User: The target is leukocyte cell-derived chemotaxin-2: LHVLLLHNFLYTEICLSCFSFSVLAGPWANLCAGKSSNEIRTCDSHGCGQYTAQRNHRPHQGVDVLCSDGSTVYAPFSGMIVGQEKPYKNKNAINNGVRISGRGFCIKMFYIKPIKYKGSIKKGEKLGILLPLQKVYPGIQSHIHIENCDRSDPTVYL
The starting design is a 64-residue minibinder: QFAFSSLAEFRRHFRRSMRRFAELFREEGGSMSPAERRRFRRNLRMSRQSHRSYLRRNAARLGQ

Predicted starting complex, target first:
């Protein structure tokens, strides 16, 4: 079995690219290092993470995907980083993020220090590092906030 | 404001989402694995549950 896999590997480099796409298959890649899937934050003392979860004056505009503080964050699809997106008007330790467009999507991802604020990025490529949610919201299930630019429900792509 | 105001809007959103989902798979030359299908179905269920909950909480305002 190992010999057959090595033989196929050496024999067809194009097939290796197909295997890479298969590993990253699905609408959006896993967003967080060390996670086997995009798991959605449940509920904790700070609220719940699903789309439309109750907030004071409006429903949750996106979805919270579990990710530990300091973890590497990956791009969900290939496209362009089009700019910085800050979720808050005031300074705090997690006030950073990006807007990404591509593959018919436009999204914002919050609580990330990105590697860059403009330019191309590939599905599954390092996008940045998750900022320290525990410093701002002690006891929260640490996460990436991801939302569509039109604020429609992104859940099915995760 | 951005949450769906009716089940019909919710269904249209998911039909559009399914087309974009299929386009991604075609671009990548693959098909859904059993694990990916389970993940998608779980996520679809979660989205439907959150939308129904939102409609329930807002029934009077949305003019049920």
């Amino acid at each position: 079995l190992h010999v057959l896999l090595l033989h196929n590997f050496l024999y067809t480099e194009i097939c290796l690219s197909c295997f890479s796409f298969s590993v990253l298959a699905g609408p959006w890649a896993n967003l967080c290092a060390g996670k086997s899937s995009n798991e959605i934050r449940t509920c904790d003392s700070h609220g719940c993470g699903q789309y439309t979860a109750q907030r004071n004056h409006r429903p949750h505009q996106g979805v919270d995907v579990l990710c530990s503080d300091g973890s590497t964050v990956y791009a969900p699809f290939s496209g362009m980083i089009v700019g910085q997106e800050k979720p808050y008007k005031n300074k705090n330790a997690i006030n950073n993020g990006v807007r990404i467009s591509g593959r018919g999507f436009c999204i914002k991802m919050f609580y990330i220090k990105p590697i860059k604020y403009k330019g191309s990025i590939k599905k599954g490529e390092k996008l940045g590092i998750l900022l320290p949610l525990q410093k701002v919201y002690p006891g929260i299930q640490s996460h990436i906030h991801i939302e569509n630019c039109d604020r429609s429900d992104p859940t099915v792509y995760l | 404001q951005f949450a769906f105001s009716s089940l019909a809007e919710f269904r249209r959103h998911f039909r559009r989402s399914m087309r974009r989902f299929a386009e991604l798979f075609r671009e990548e030359g693959g098909s859904m694995s059993p694990a990916e299908r389970r993940r998608f179905r779980r996520n679809l269920r979660m989205s439907r549950q959150s939308h129904r909950s939102y409609l329930r909480r807002n029934a009077a305002r949305l003019g049920q």
Where does it sit?

Reply: The binder's first helix lies against target A25 to P27, F105, S152 and D153. Its second runs past target I40, Y51, T52 and the stretch from D153 to L158, while F2, in its opening loop, nestles among target Y51, P59, H60, Q61 and R151. All structures and binding effects here are inferred by computation, not observed. Each candidate edits the parent, the best binder so far.

User: What about H to S at position 13 and L to M at position 24?

Reply: In the first helix, H13 touches target S152 and hydrogen-bonds to the D153 backbone, while L24 rests on target P27 and F105. Binding is predicted to stay about level, so the parent stands. S13 has no lasting contact, and M24 meets target F105 and Y157. Methionine may simply trade one hydrophobic contact for another.

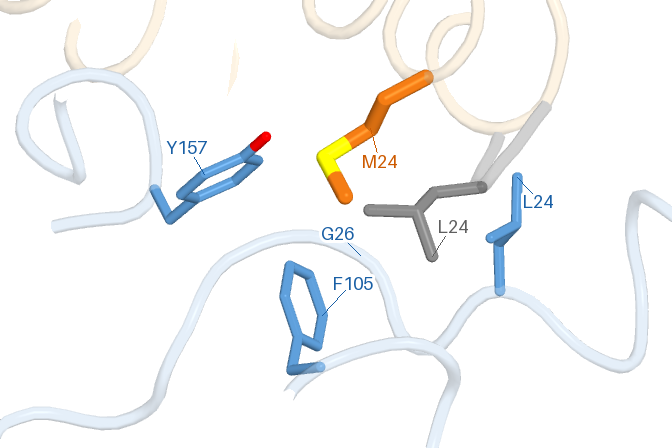
L to M at position 24 near target F105 and Y157, with old side chains gray, new ones orange and target residues blue. Here and below, any dashes link polar atoms that lie close in one sampled model; only those that persist from model to model count as bonds in the text.

User: Next, E to F at position 28 and R to L at position 37?

Reply: E28 forms a salt bridge with target K123; R37 has no stable contact. The pair is predicted to boost binding and becomes the parent. The binder shifts, F28 lies against target A25 and G26, and L37 stays free. An aromatic ring plausibly suits these small residues, which leave backbone exposed, though neither edit is isolated.

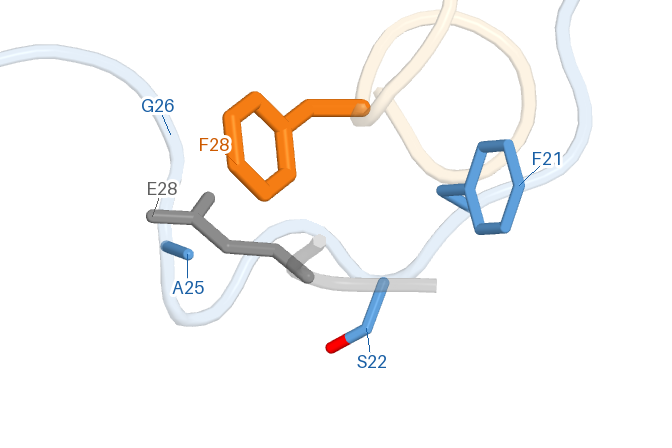
E to F at position 28, beside target A25 and G26.

User: And E to Q at position 36 with N to K at position 43?

Reply: In the second helix, E36 has no steady partner, while N43 touches target T155 and V156 and hydrogen-bonds to the T155 and L158 backbone. This is predicted to diminish binding, and is dropped. In a shifted pose, Q36 is free and K43 bonds to the backbone of target N38 and L158. Lysine may be too long to reproduce the amide's bond to T155.

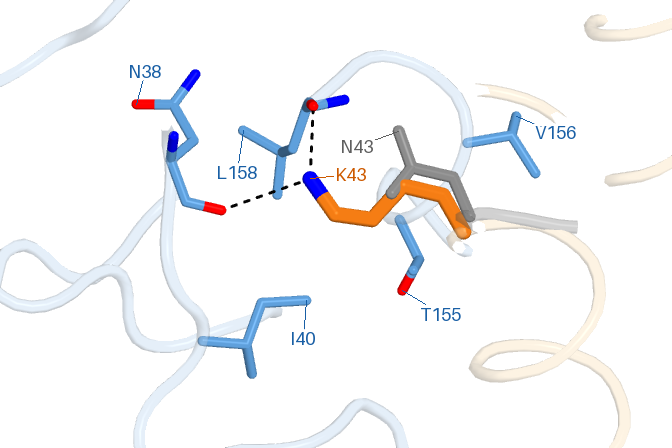
N to K at position 43, among target N38, T155 and L158.

User: How about F to R at position 25 and R to A at position 26?

Reply: Neither old residue holds the target in this parent. Predicted binding is essentially unchanged, and the parent stays. Neither replacement finds a partner, which probably explains the tolerance.

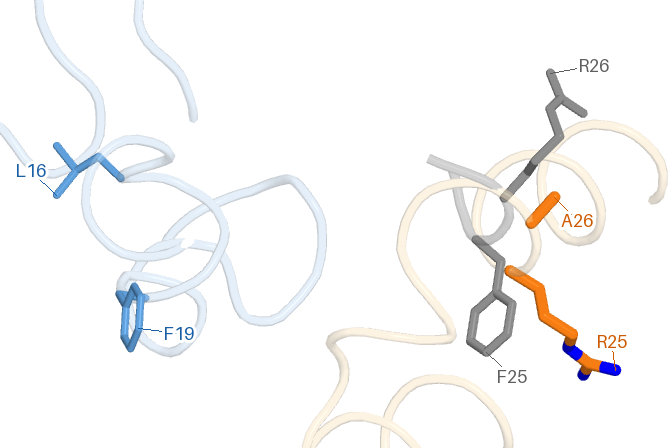
F to R at position 25 and R to A at position 26, with target L16 and F19.

User: What of F to Q at position 21 and Y to W at position 54?

Reply: Binder F21 leans on target V156, and Y54 on target T52 and P59. These edits are predicted to diminish binding sharply and are discarded. Q21 still reaches V156, but W54 loses P59, and binder R20 loses its links to target D150 and S152. A polar amide may cover valine poorly, or tryptophan may fit badly.

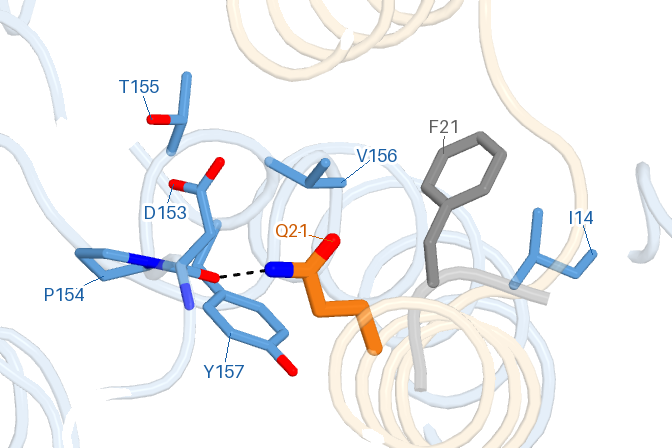
F to Q at position 21, near target V156.

User: Suppose G goes to I at position 30 and F to L at position 40?

Reply: Neither has a lasting target contact. The pair is predicted to diminish binding greatly, so it is left behind. I30 meets target L16 and L40 meets target V156, yet binder R20 again loses D150 and S152. Replacing a flexible glycine or an aromatic ring might disturb the binder's own shape.

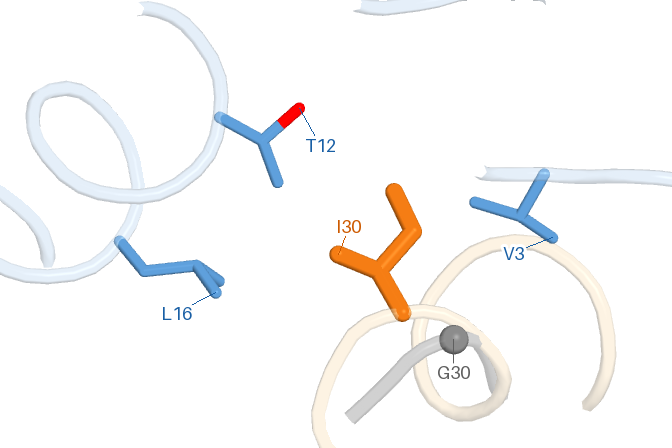
G to I at position 30, beside target L16.

User: And F to L at position 21 with R to Q at position 41?

Reply: Binder F21 sits on target V156; R41 has no partner. The edits are predicted to diminish binding steeply and are not kept. L21 touches target L10, V156 and Y157, but the binder moves and its N13-position histidine loses a hydrogen bond to target Y51. With glutamine also faring badly at 21, the ring may matter, though both came with other edits.

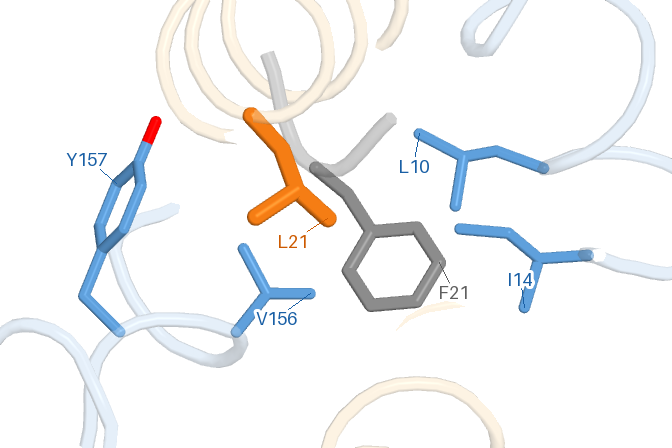
F to L at position 21, among target L10, V156 and Y157.

User: What happens with F to V at position 28 and N to S at position 43?

Reply: F28 covers target A25 and G26, and N43 bonds to the target's T155 and L158 backbone. Together they are predicted to diminish binding heavily, and the parent remains. The pose moves, V28 loses contact, and S43 touches target T155 without those bonds. Both replacements are probably too short.

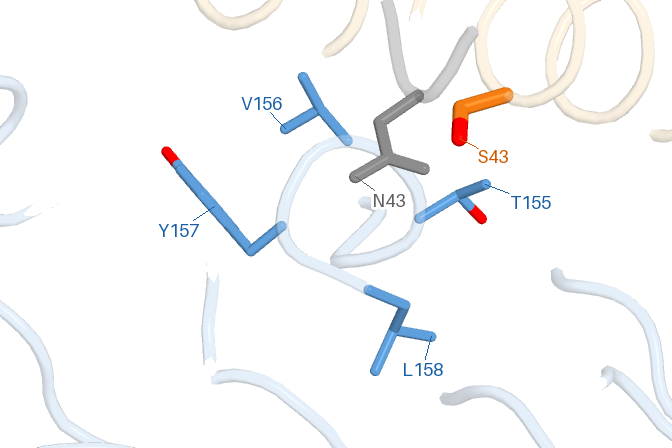
N to S at position 43, near target T155 and L158.

User: Then R to L at position 26 and R to Q at position 52?

Reply: Neither arginine engages the target steadily. The candidate is predicted to diminish binding and is set aside. The pose shifts although both new residues are also free, so the contacts offer no explanation.

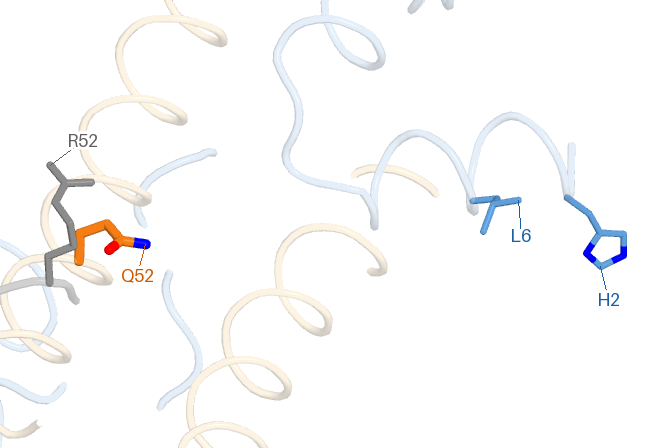
R to Q at position 52, with target H2 and L6.

User: How do A to E at position 3 and R to E at position 52 fare?

Reply: A3, in the opening loop, only grazes target P59, and R52 is free. These are predicted to boost binding, and both carry forward. The binder resettles with E3 against P59 and E52 still free. The longer side chain at 3 may help, as might lowering the charge of this arginine-rich binder.

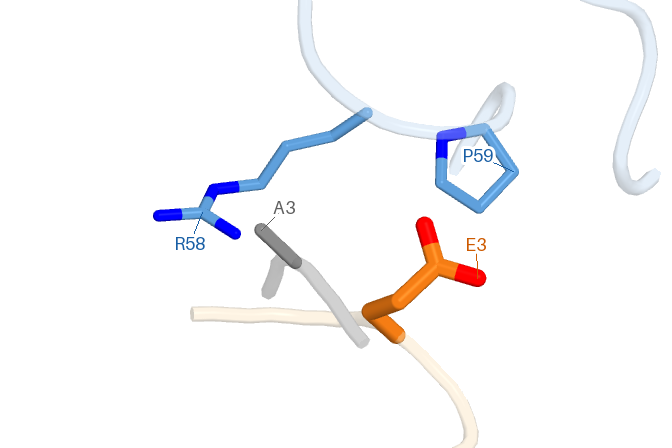
A to E at position 3, beside target R58 and P59.

User: What about R to L at position 11 and M to R at position 18?

Reply: Both sit in the first helix without stable target contacts. The swap is predicted to diminish binding, leaving the parent in place. L11 stays free, and R18 meets target F9 in an altered pose. A charge may be unwelcome beside that hydrophobic residue.

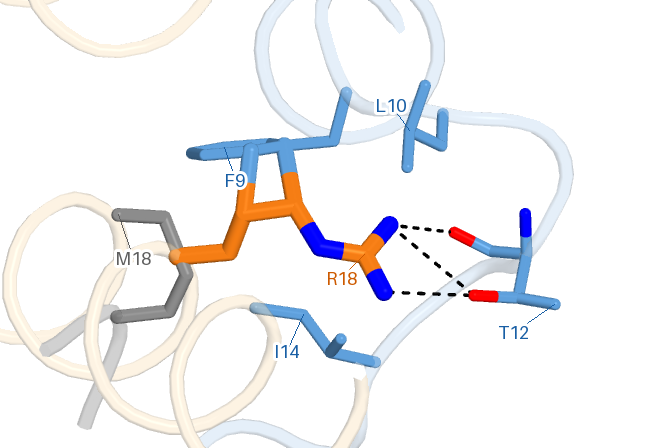
M to R at position 18, near target F9.

User: And F to Y at position 25 with E to A at position 27?

Reply: Neither currently holds the target. This pair is predicted to boost binding and makes the new parent. The pose shifts, but neither Y25 nor A27 gains a steady partner, so the contacts leave the gain unexplained. Alanine's preference for helices could contribute.

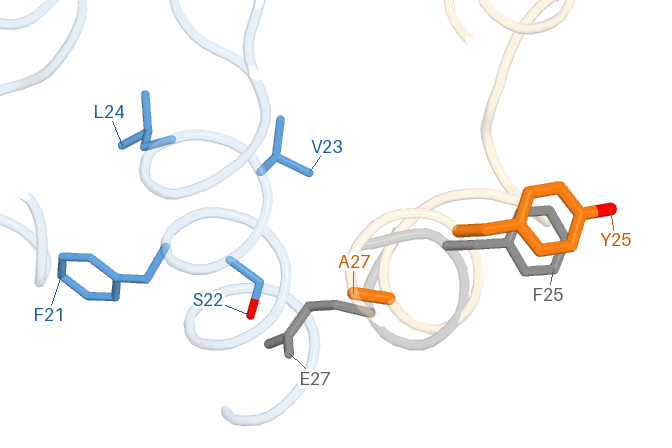
F to Y at position 25 and E to A at position 27, with target F21 through L24.

User: Next, F to S at position 2 and H to Y at position 51?

Reply: F2 is surrounded by target Y51, P59, H60, Q61 and R151, and binder H51 touches target Y51 and D153. The edits are predicted to diminish binding and are passed over. The new tyrosine keeps both partners, whereas S2 merely brushes target R58 and P59. Losing the ring that fills this spot is the likelier cause.

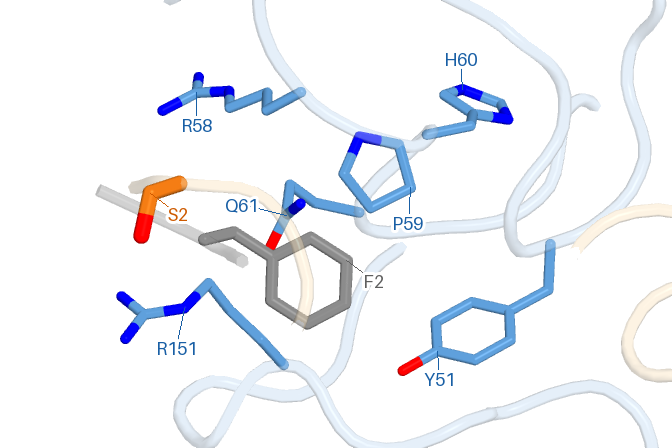
F to S at position 2, among target Y51, P59, Q61 and R151.

User: What of H to N at position 13 and R to K at position 57?

Reply: H13 hydrogen-bonds to target Y51 and touches S152, while R57 bonds to the target's T52 backbone. The combination is predicted to boost binding and is adopted. N13 keeps the Y51 bond, and K57 only skims target Q54. Binder S17 and R20 gain contacts with target D153, so the smaller amide perhaps lets the helix settle closer.

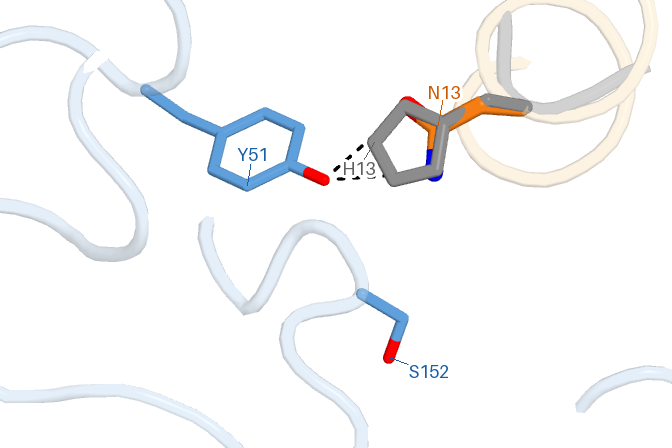
H to N at position 13, beside target Y51 and S152.

User: How about R to A at position 26 and E to Q at position 36?

Reply: R26 is free, and E36 lightly touches target V23 to A25. Binding is predicted to hold roughly steady, so the parent continues. A26 grazes target L16 and Q36 has no partner. This tolerance suggests that lysine at 43 drove the earlier loss involving Q36, although the parent has changed since.

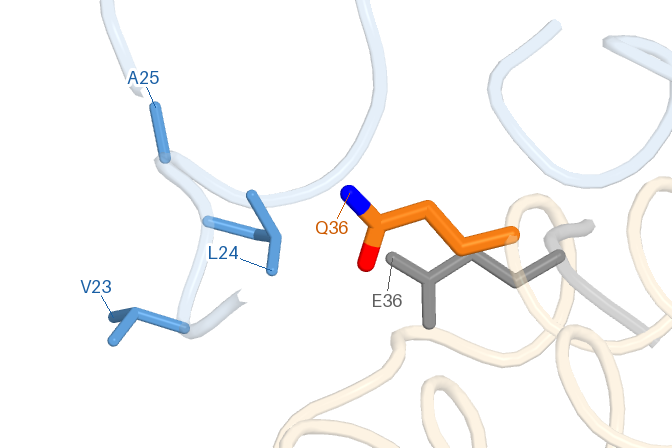
E to Q at position 36, near target V23, L24 and A25.

User: And R to I at position 26 with S to V at position 31?

Reply: Neither has a lasting target contact. They are predicted to diminish binding severely and are dropped. No reliable pose emerges, so contacts cannot be read. Both replacements branch at the beta carbon, which could strain the first helix, whereas alanine at 26 is tolerated.

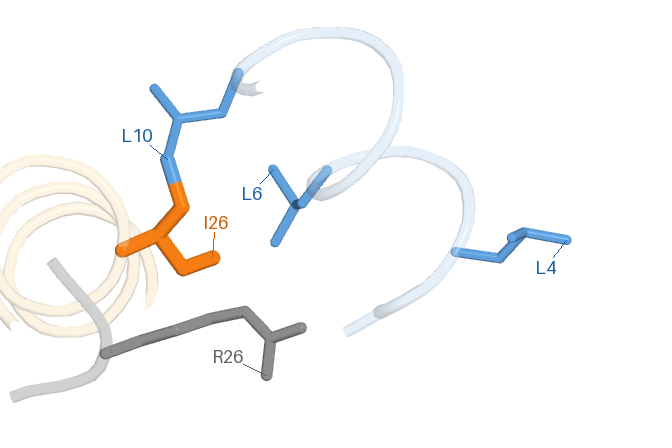
R to I at position 26, with target L4, L6 and L10.

User: What about R to I at position 42 and R to K at position 61?

Reply: R42 is free, and R61 just reaches target H57. The pair is predicted to diminish binding strongly, and the parent stays. Their own contacts hardly change, but the binder moves and its R20, F21 and M46 lose target D153, T155 and Q50, respectively. The effect looks indirect.

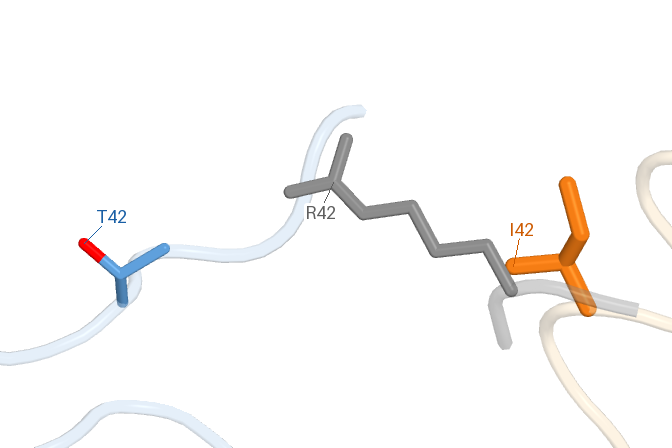
Binder R to I at position 42, with target T42.

User: Suppose L goes to Y at position 24 and M to A at position 46?

Reply: Binder L24 touches target I14, P27 and V156, and M46 touches target I40 and Q50. This is predicted to diminish binding and is not retained. In a shifted pose, Y24 bonds to the target's G26 backbone and meets F105 and Y157, while A46 scarcely reaches target T155. Tyrosine may be too bulky where leucine and methionine fit, or alanine may leave a gap.

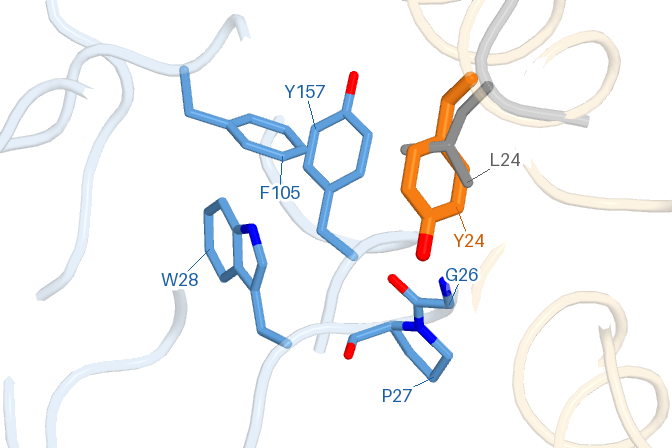
L to Y at position 24, among target G26, F105 and Y157.

User: And F to M at position 4 with H to I at position 51?

Reply: F4 rests on target P59. H51 touches target Y51, T52 and D153, with a backbone hydrogen bond to T52. The edits are predicted to diminish binding substantially and are discarded. The pose changes, M4 loses contact, and I51 keeps only Y51. Flat rings probably fit both places better.

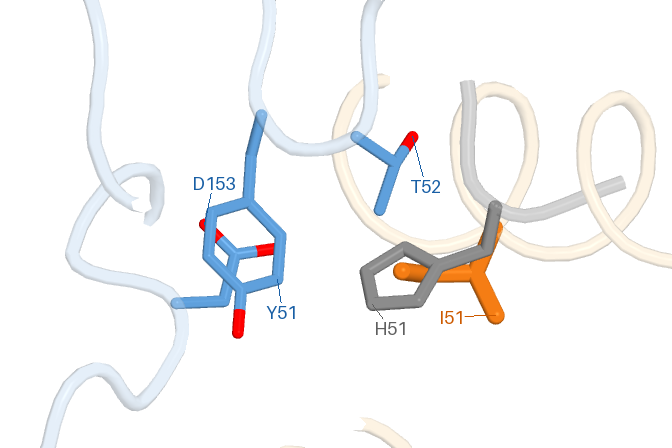
H to I at position 51, beside target Y51, T52 and D153.

User: Which design comes out best, and what does this target want?

Reply: The best is the candidate that introduces N13 and K57, also inheriting E3, Y25, A27, F28, L37 and E52. It is predicted to bind far better than the start, with a confidently modelled interface: QFEFSSLAEFRRNFRRSMRRFAELYRAFGGSMSPAELRRFRRNLRMSRQSHESYLRKNAARLGQ

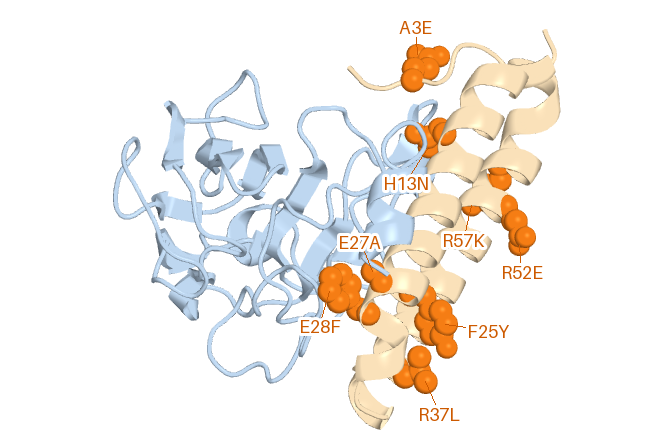
The final complex, with the target pale blue, the binder pale orange and side chains that differ from the start as orange spheres.

The predictions favor aromatic rings at binder positions 2, 4 and 54 around target P59, at 21 against target T155 and V156, and at 28, which finally lies on target L16, F19 and F21. Medium-sized hydrophobic side chains suit 24, over target P27 and V156, and 46, against target I40.

They also favor a polar network: binder N13 bonding to target Y51, S17 and S47 to target D153, and R20 to target S152 and the D153 backbone. Binder R16 and R19 form salt bridges with target E13. Asparagine suits 43, beside target T155, and histidine suits 51, against target Y51, T52 and D153.

The predictions argue against removing those rings, lengthening or shortening 43, and placing isoleucine or valine around 26, 30 and 31. Since edits come in pairs, individual preferences remain inferences, and even positions with no target contact may alter the pose.